How does a small protein get a grip on a surface that mixes charged, polar and oily groups at close quarters? That is the problem at this site, where helices, strands and loops set lysines and arginines beside aromatic rings and aliphatic side chains. A partner has to shed water from that surface without stranding the groups that were well served by it.

Our target is an HTH arsR-type domain-containing protein from an unclassified Elusimicrobiota bacterium, and the sequence may cover just one domain. Nothing here comes from an assay: a model predicts every structure and every effect on binding.

Here is the target: MQYERIFKALSDKTRLRILYVLLKAGKALCICEIMDALQLAHYNISRHMKDLKVTGLVNEKRVGKFIFYALDDSGNRFIKDIIKAVDSIPGNDFRDDMGRLKKRLSLREDNKCVIGILKNGISK

And here is the 63-residue minibinder we start from: MSHKEDMRLGIQQMIAENESDEDIAFVIRNYMGLIGGDFEVEEFDFTPEQVKTVKRVLKEYLQ

In silico complex, binder last:
């Protein structure tokens, strides 16, 4: 584990926002849910997610053709302490992200992600 | 600013910055996971050179 890469990953506001929503959701999220929460384009979220995955902060899960992400739960002490630090960030900086996430998660059917293009079924 | 248009611009920027085929493949794979389907290169307004790059990435990493 290269600890400097983990700190570099944390030094980006968008990656902090991703980690925060994954942490507070307490479950795996798909890319479309993260896009809705943060109001960011797919390629932007995907690039940041790759950086987070490489550091071991997040894990990828594939369900059918769809991809989900969750925080690492391997029990690594350093990762746990990093997650605790993220958890300590005051929630007011992420209030809008969390509000949009909550609304998006309410669309899940049988606790499964509603996959696809958001709003009007078209991203236009 | 559709997701499709955002994806095109993002891939074009990655190619222009000489990002690796593996990184470009990661972005394309996540887009396929967003739409729940295949990535149809011809549906994007890529240049002929960009089409060649994307097709190489699809063949080598995403089959």
């Amino acid at each position: 584990m290269q600890y400097e890469r983990i700190f570099k990953a944390l030094s980006d506001k968008t990656r902090l926002r991703i980690l925060y929503v994954l942490l507070k959701a307490g479950k795996a999220l798909c890319i479309c849910e993260i896009m809705d929460a943060l109001q960011l384009a797919h390629y932007n979220i995907s690039r940041h997610m790759k950086d987070l995955k490489v550091t071991g902060l997040v894990n990828e899960k594939r369900v059918g053709k769809f991809i989900f992400y969750a925080l690492d739960d391997s029990g690594n002490r350093f990762i746990k302490d990093i997650i605790k630090a993220v958890d300590s960030i005051p929630g007011n900086d992420f209030r809008d992200d969390m509000g949009r996430l909550k609304k998006r998660l309410s669309l899940r059917e049988d606790n499964k992600c509603v996959i696809g293009i958001l709003k009007n079924g078209i991203s236009k | 600013m559709s997701h499709k248009e955002d994806m095109r611009l993002g891939i074009q920027q990655m190619i222009a910055e000489n990002e690796s085929d593996e990184d470009i493949a990661f972005v394309i794979r996540n887009y396929m996971g967003l739409i729940g389907g295949d990535f149809e290169v011809e549906e994007f307004d890529f240049t002929p050179e960009q089409v060649k790059t994307v097709k190489r990435v699809l063949k080598e990493y995403l089959q």

In the starting model, the binder's first helix lies against the target's A41, H42 and R47. Its second helix crosses the target helix that carries S46, M49 and K50, and reaches strand residues E60, I67 and Y69. A script picks the mutations, and we compare each mutant with the template, meaning the best design so far.

## Valine at 6

We begin in the binder's first helix, with D to V at position 6. The complex with this mutant is predicted to hold about as tightly as the template's. The aspartate rests against the target's A41, whereas the valine leans on the target's Y43. Removing a charge and trading one neighbor for another seems to be an even exchange, so we keep the template.

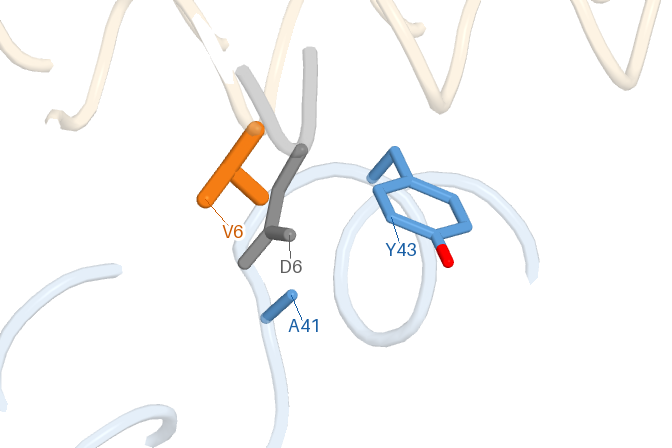
D to V at binder position 6 near the target's A41 and Y43, with the old side chain in gray, the new one in orange and target residues in blue. In every panel, a dashed line is a polar contact in that particular model; the text counts only contacts that most of the models share.

## Aspartate at 7

Next door is M to D at position 7. According to the prediction, this mutant binds much as the template does. Methionine lies against the target's H42; aspartate keeps that contact and adds a hydrogen bond to the H42 backbone. A carboxylate is costly to take out of water, which may cancel the gain. The methionine stays for now.

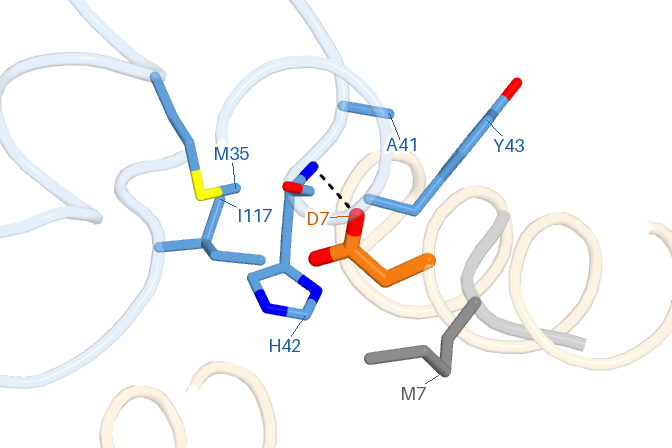
M to D at binder position 7, with the target's A41, H42 and Y43.

## Asparagine at 6, alanine at 33

Now take two together: D to N at position 6 and G to A at position 33. Probably, the pair leaves the binder holding the target more tightly. Asparagine touches the target's A41 just as aspartate does, but without the charge. In the second helix, glycine only grazes the target, while alanine's methyl group meets the target's I67. Alanine also generally steadies a helix.

Elsewhere, the binder's E17 gains a salt bridge to the target's R47, and its L34 loses touch with the target's C32. We cannot divide the credit between the mutations, and both go into the new template.

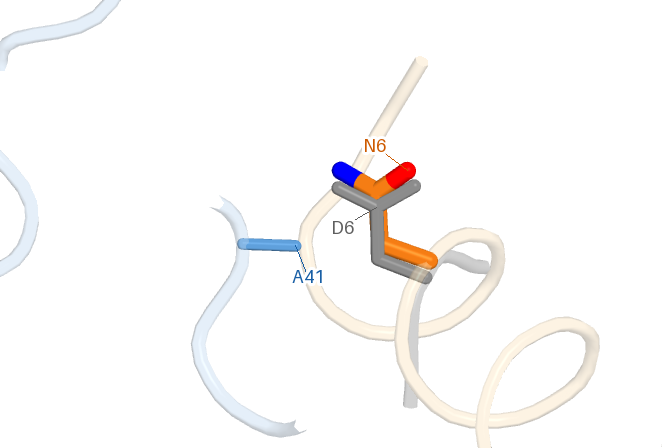
D to N at binder position 6, beside the target's A41.

## Leucine at 36

In the loop after the second helix comes G to L at position 36. Relative to the template, predicted binding is essentially unchanged. Glycine has no lasting contact, and leucine reaches the target's K65 and I115. Those are loop residues, perhaps too mobile or exposed to reward the extra contact. We leave this mutation behind.

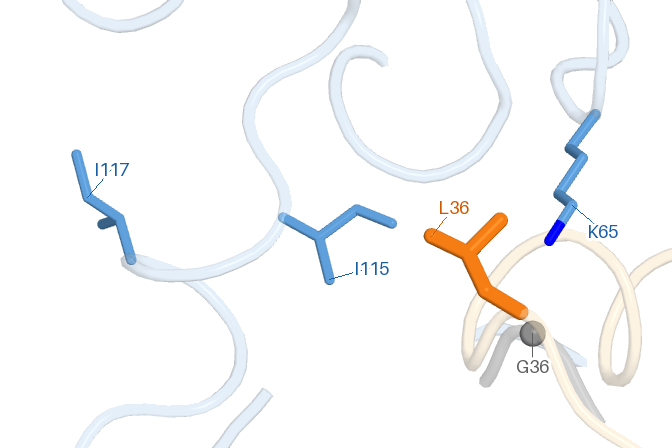
G to L at binder position 36, with the target's K65, I115 and I117.

## Lysine at 29

Back in the second helix, we have R to K at position 29. The model's call is weaker binding. Arginine forms a salt bridge with the target's E60 and a hydrogen bond with its Y69, despite sitting near the positive K53. Lysine keeps the salt bridge and touches the target's I67, but the bond to Y69 is gone. Charge alone appears insufficient: arginine's broad guanidinium group can serve several partners at once. The template keeps its arginine.

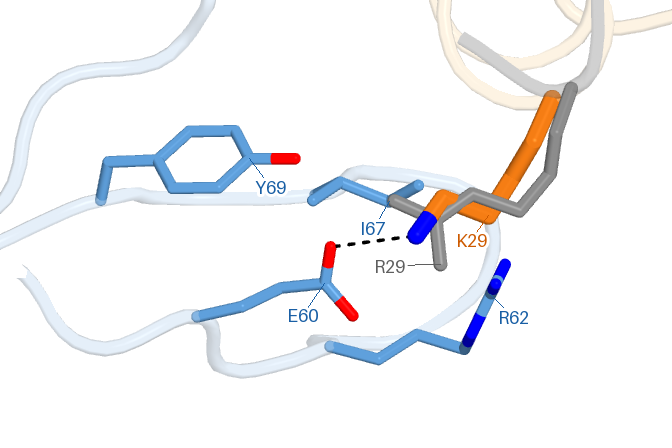
R to K at binder position 29, among the target's E60, R62, I67 and Y69.

## Leucine at 26

One helical turn away is F to L at position 26. The modelled complex is far weaker than the template's. The phenylalanine spreads across the target's S46, M49, K50, K53 and Y69. With leucine, the model finds no reliable placement for the binder, so we have no new contacts to read. Presumably a smaller, branched side chain cannot cover what the flat ring covers. Phenylalanine stays.

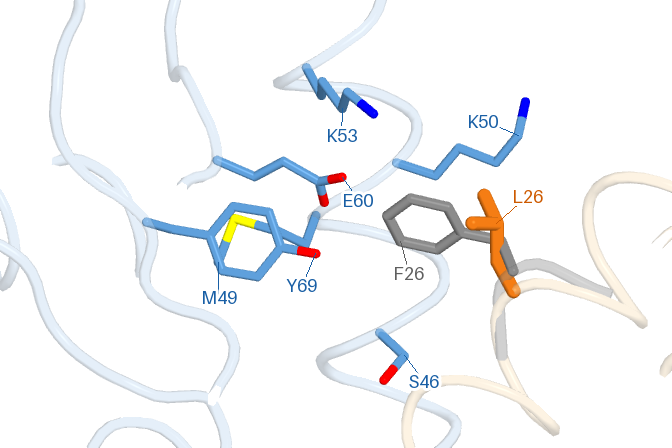
F to L at binder position 26, overlaid on the template's pose, with the target's S46, M49, K50 and Y69.

## Threonine at 7

We return to the first helix for M to T at position 7. The prediction has this mutant binding better than the template. Methionine touches the target's H42 and Y43; threonine stays against H42 and hydrogen-bonds to it. Nearby, the binder's N6 gains a hydrogen bond to the backbone of the target's Y43, and the binder's M14 settles against that tyrosine. The binder's E17 gives up its salt bridge.

Remember that aspartate also makes a hydrogen bond here, with no predicted benefit on the earlier template. The advantage may lie in making one with a small, uncharged group. Threonine joins the template.

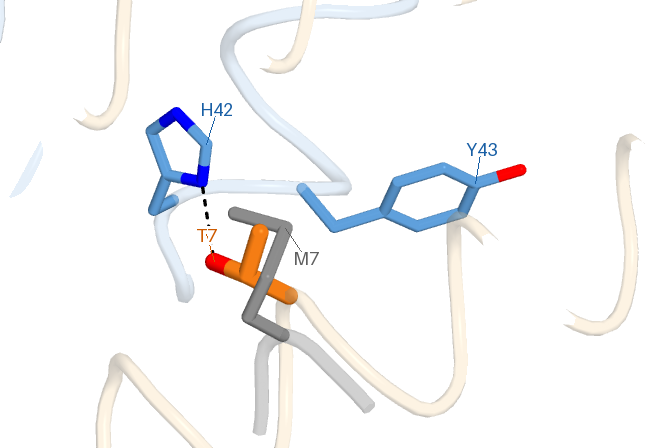
M to T at binder position 7, beside the target's H42 and Y43.

## Leucine at 26, glutamate at 27

This mutant combines F to L at position 26 with V to E at position 27. In all likelihood, it binds far less tightly, by the model's estimate. In the template, F26 covers its patch around the target's M49, while V27 touches the target's Y43 and makes a backbone hydrogen bond with H42. The mutant has no dependable docked structure. Since the leucine has that effect alone, we learn little about the glutamate. Neither is kept.

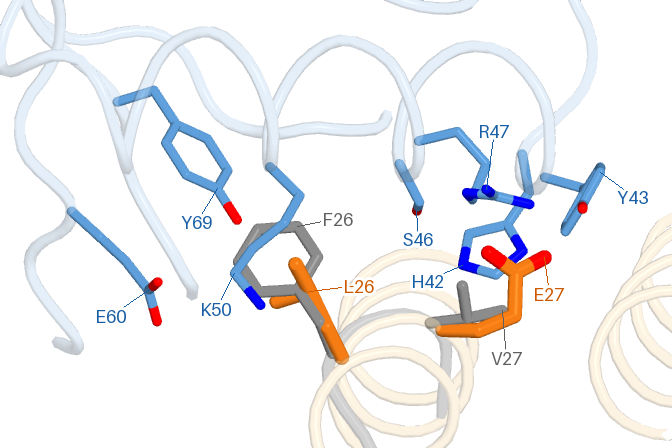
F to L at binder position 26 and V to E at 27, overlaid on the template's pose, with the target's H42, Y43, S46 and K50.

## Phenylalanine at 31

Further along the second helix is Y to F at position 31. Here, computed binding deteriorates relative to the template. Both rings lie against the target's H42, and both residues make the backbone hydrogen bond to it. The binder's N30 even gains a hydrogen bond to the target's S46. So the contacts do not explain why losing the hydroxyl hurts, and we stay with tyrosine.

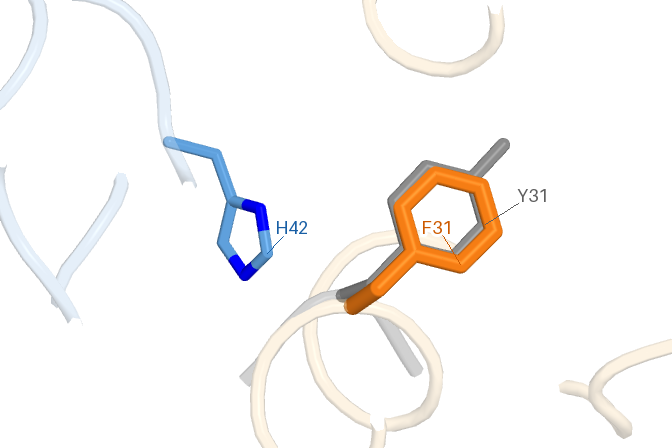
Y to F at binder position 31, against the target's H42.

## Tyrosine at 27

Consider V to Y at position 27. The predicted verdict is much worse. Valine fits against the target's Y43, close to H42, but with tyrosine the model cannot settle on a binding arrangement. A reasonable inference is that the ring is too bulky for the space between the helices. The template stands.

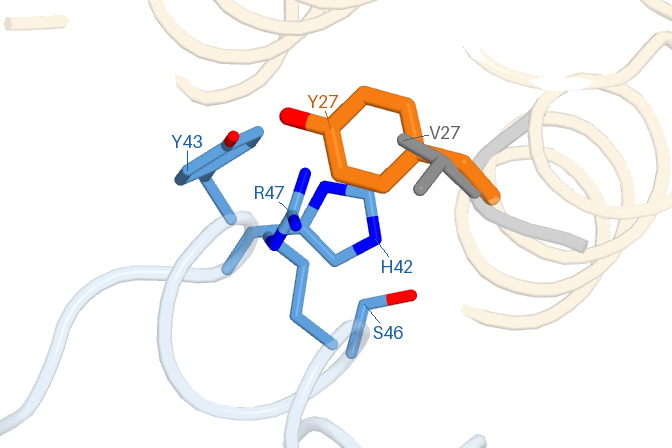
V to Y at binder position 27, with the target's H42, Y43, S46 and R47.

## Leucine at 31

Now comes Y to L at position 31. This complex is expected to be much less tight than the template's. Tyrosine lays its ring on the target's H42; with leucine, no trustworthy pose emerges. Set beside the smaller loss with phenylalanine, this suggests that the aromatic ring matters most and that the hydroxyl adds something further. Tyrosine remains.

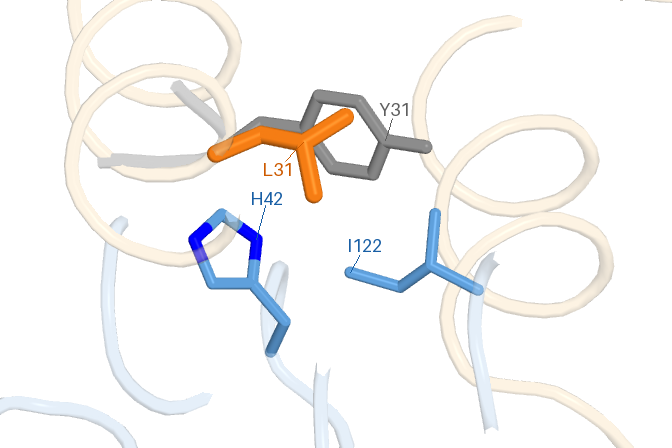
Y to L at binder position 31, near the target's H42 and I122.

## Glutamine at 22, leucine at 27

Another pair: E to Q at position 22 and V to L at position 27. According to the model, this mutant binds about as well as the template. Glutamate forms a salt bridge with the target's K50, which glutamine scarcely brushes. Leucine touches the target's H42 and Y43, but lacks valine's backbone hydrogen bond. A loss and a gain could be cancelling, or both mutations could be neutral. We carry neither forward.

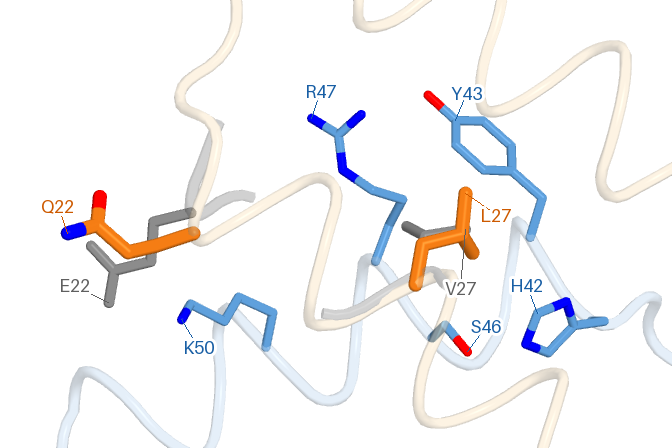
E to Q at binder position 22 and V to L at 27, with the target's H42, Y43 and K50.

## Tryptophan at 35

At the end of the second helix, we have I to W at position 35. The prediction is that this leaves the binder holding on far less tightly. Isoleucine has no persistent target contact, and tryptophan reaches the target's K119. Meanwhile, the binder's N6 loses its hydrogen bond to the target's Y43 backbone, and the binder's F26 leaves the target's Y69, although R29 and N30 of the binder gain hydrogen bonds. The large ring may shift the docking or disturb the binder's own packing. We keep isoleucine.

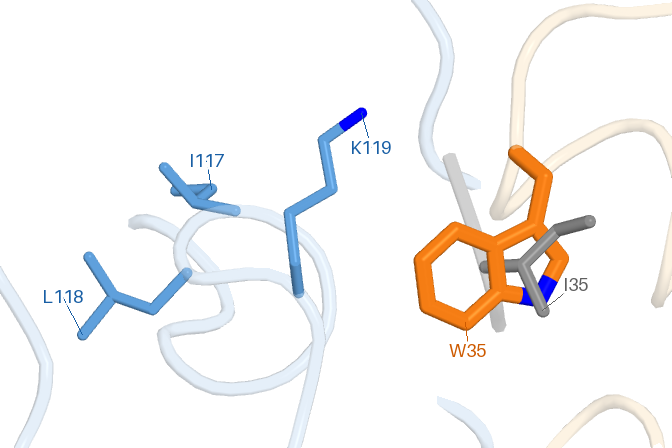
I to W at binder position 35, near the target's I117, L118 and K119.

## Isoleucine at 27

Next is V to I at position 27. Relative to the template, predicted binding improves. Isoleucine lacks valine's backbone hydrogen bond to the target's H42, but keeps the contact with Y43 and extends to S46. In the first helix, the binder's H3 now meets the target's I122, and its N6 hydrogen-bonds to the target's N44.

One extra carbon on a beta-branched side chain seems to fill a space that tyrosine overfills. Leucine, the same size but differently branched, shows no gain, though we see it only in a pair. Isoleucine enters the template.

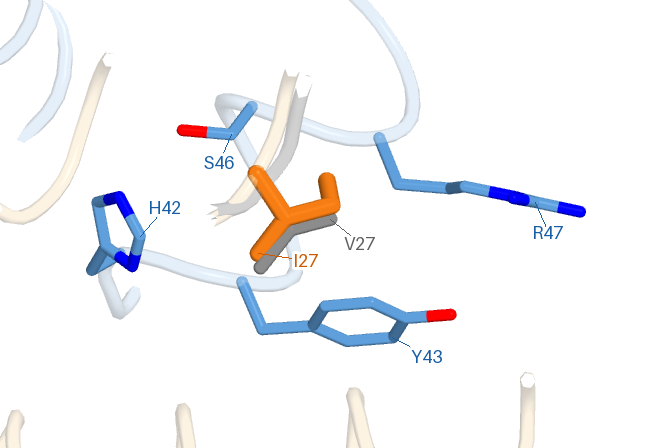
V to I at binder position 27, with the target's H42, Y43, S46 and R47.

## Leucine at 36, revisited

On this template, we try G to L at position 36 again. The computed call is no real difference. Glycine just skims the target's I115, while leucine rests on its K65 and F66. As before, added contact at this edge seems to buy nothing, and glycine stays.

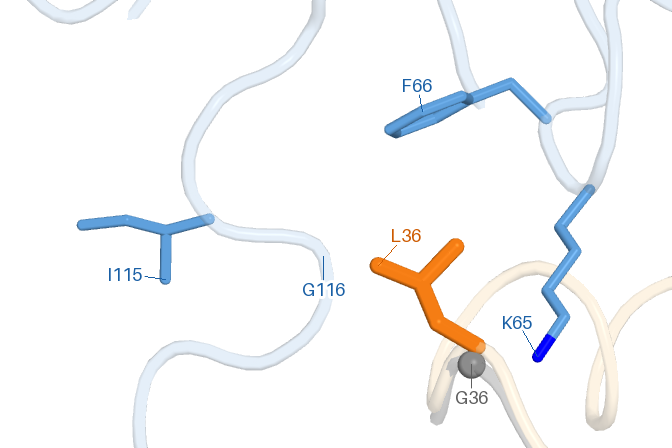
G to L at binder position 36, with the target's K65, F66 and I115.

## Glutamate at 50

In the binder's third helix is Q to E at position 50. The complex is predicted to be about as tight as the template's. Neither side chain makes a lasting contact with the target, so the new charge presumably has no partner within reach. The template is unchanged.

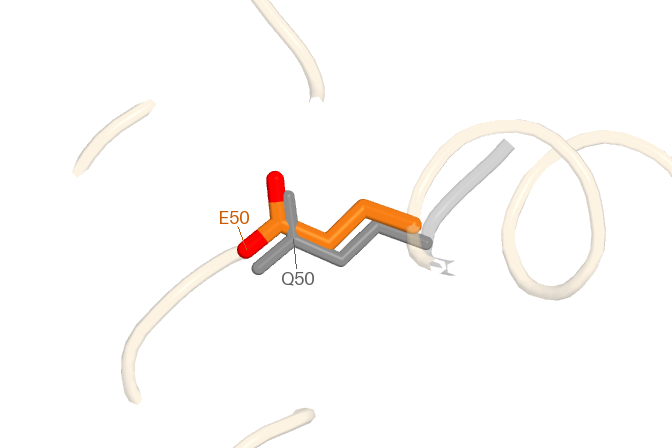
Q to E at binder position 50, with no target residue close enough to draw.

## What this target wants

The best design overall carries D to N at position 6, M to T at position 7, V to I at position 27 and G to A at position 33. It is predicted to bind far better than the start, and the model is confident of its interface.

Here is its sequence: MSHKENTRLGIQQMIAENESDEDIAFIIRNYMALIGGDFEVEEFDFTPEQVKTVKRVLKEYLQ

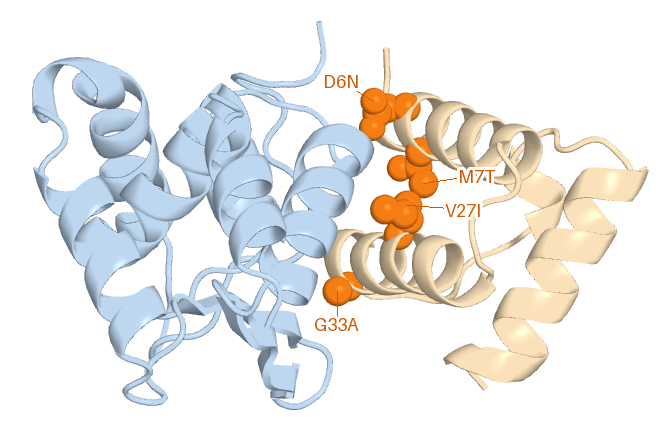
The whole final complex, with the target in pale blue, the binder in pale orange and side chains that differ from the start as orange spheres.

The predictions favor a second helix anchored by aromatic rings: phenylalanine at binder position 26, over the target's S46, M49, K50 and Y69, and tyrosine at 31, against the target's H42. Between them, position 27 does best with isoleucine, facing the target's Y43 and S46. Position 29 prefers arginine to lysine opposite the target's E60.

In the first helix, the predictions favor small, neutral, polar side chains around the target's H42, Y43 and N44: threonine at 7 and asparagine at 6. That asparagine arrives together with alanine at 33, against the target's I67, so the two are supported only as a pair. The binder's E19 and D23 form salt bridges with the target's R47 and K50, and its N30 and L34 fill out the interface, but none of these is tested by mutation.

The predictions warn against replacing either anchoring ring with leucine, dropping the hydroxyl at 31, or introducing tyrosine at 27 or tryptophan at 35. Leucine at 36 and a charge at 50 offer no expected gain. What the models reward is a close fit around the target helix that runs from H42 to K50.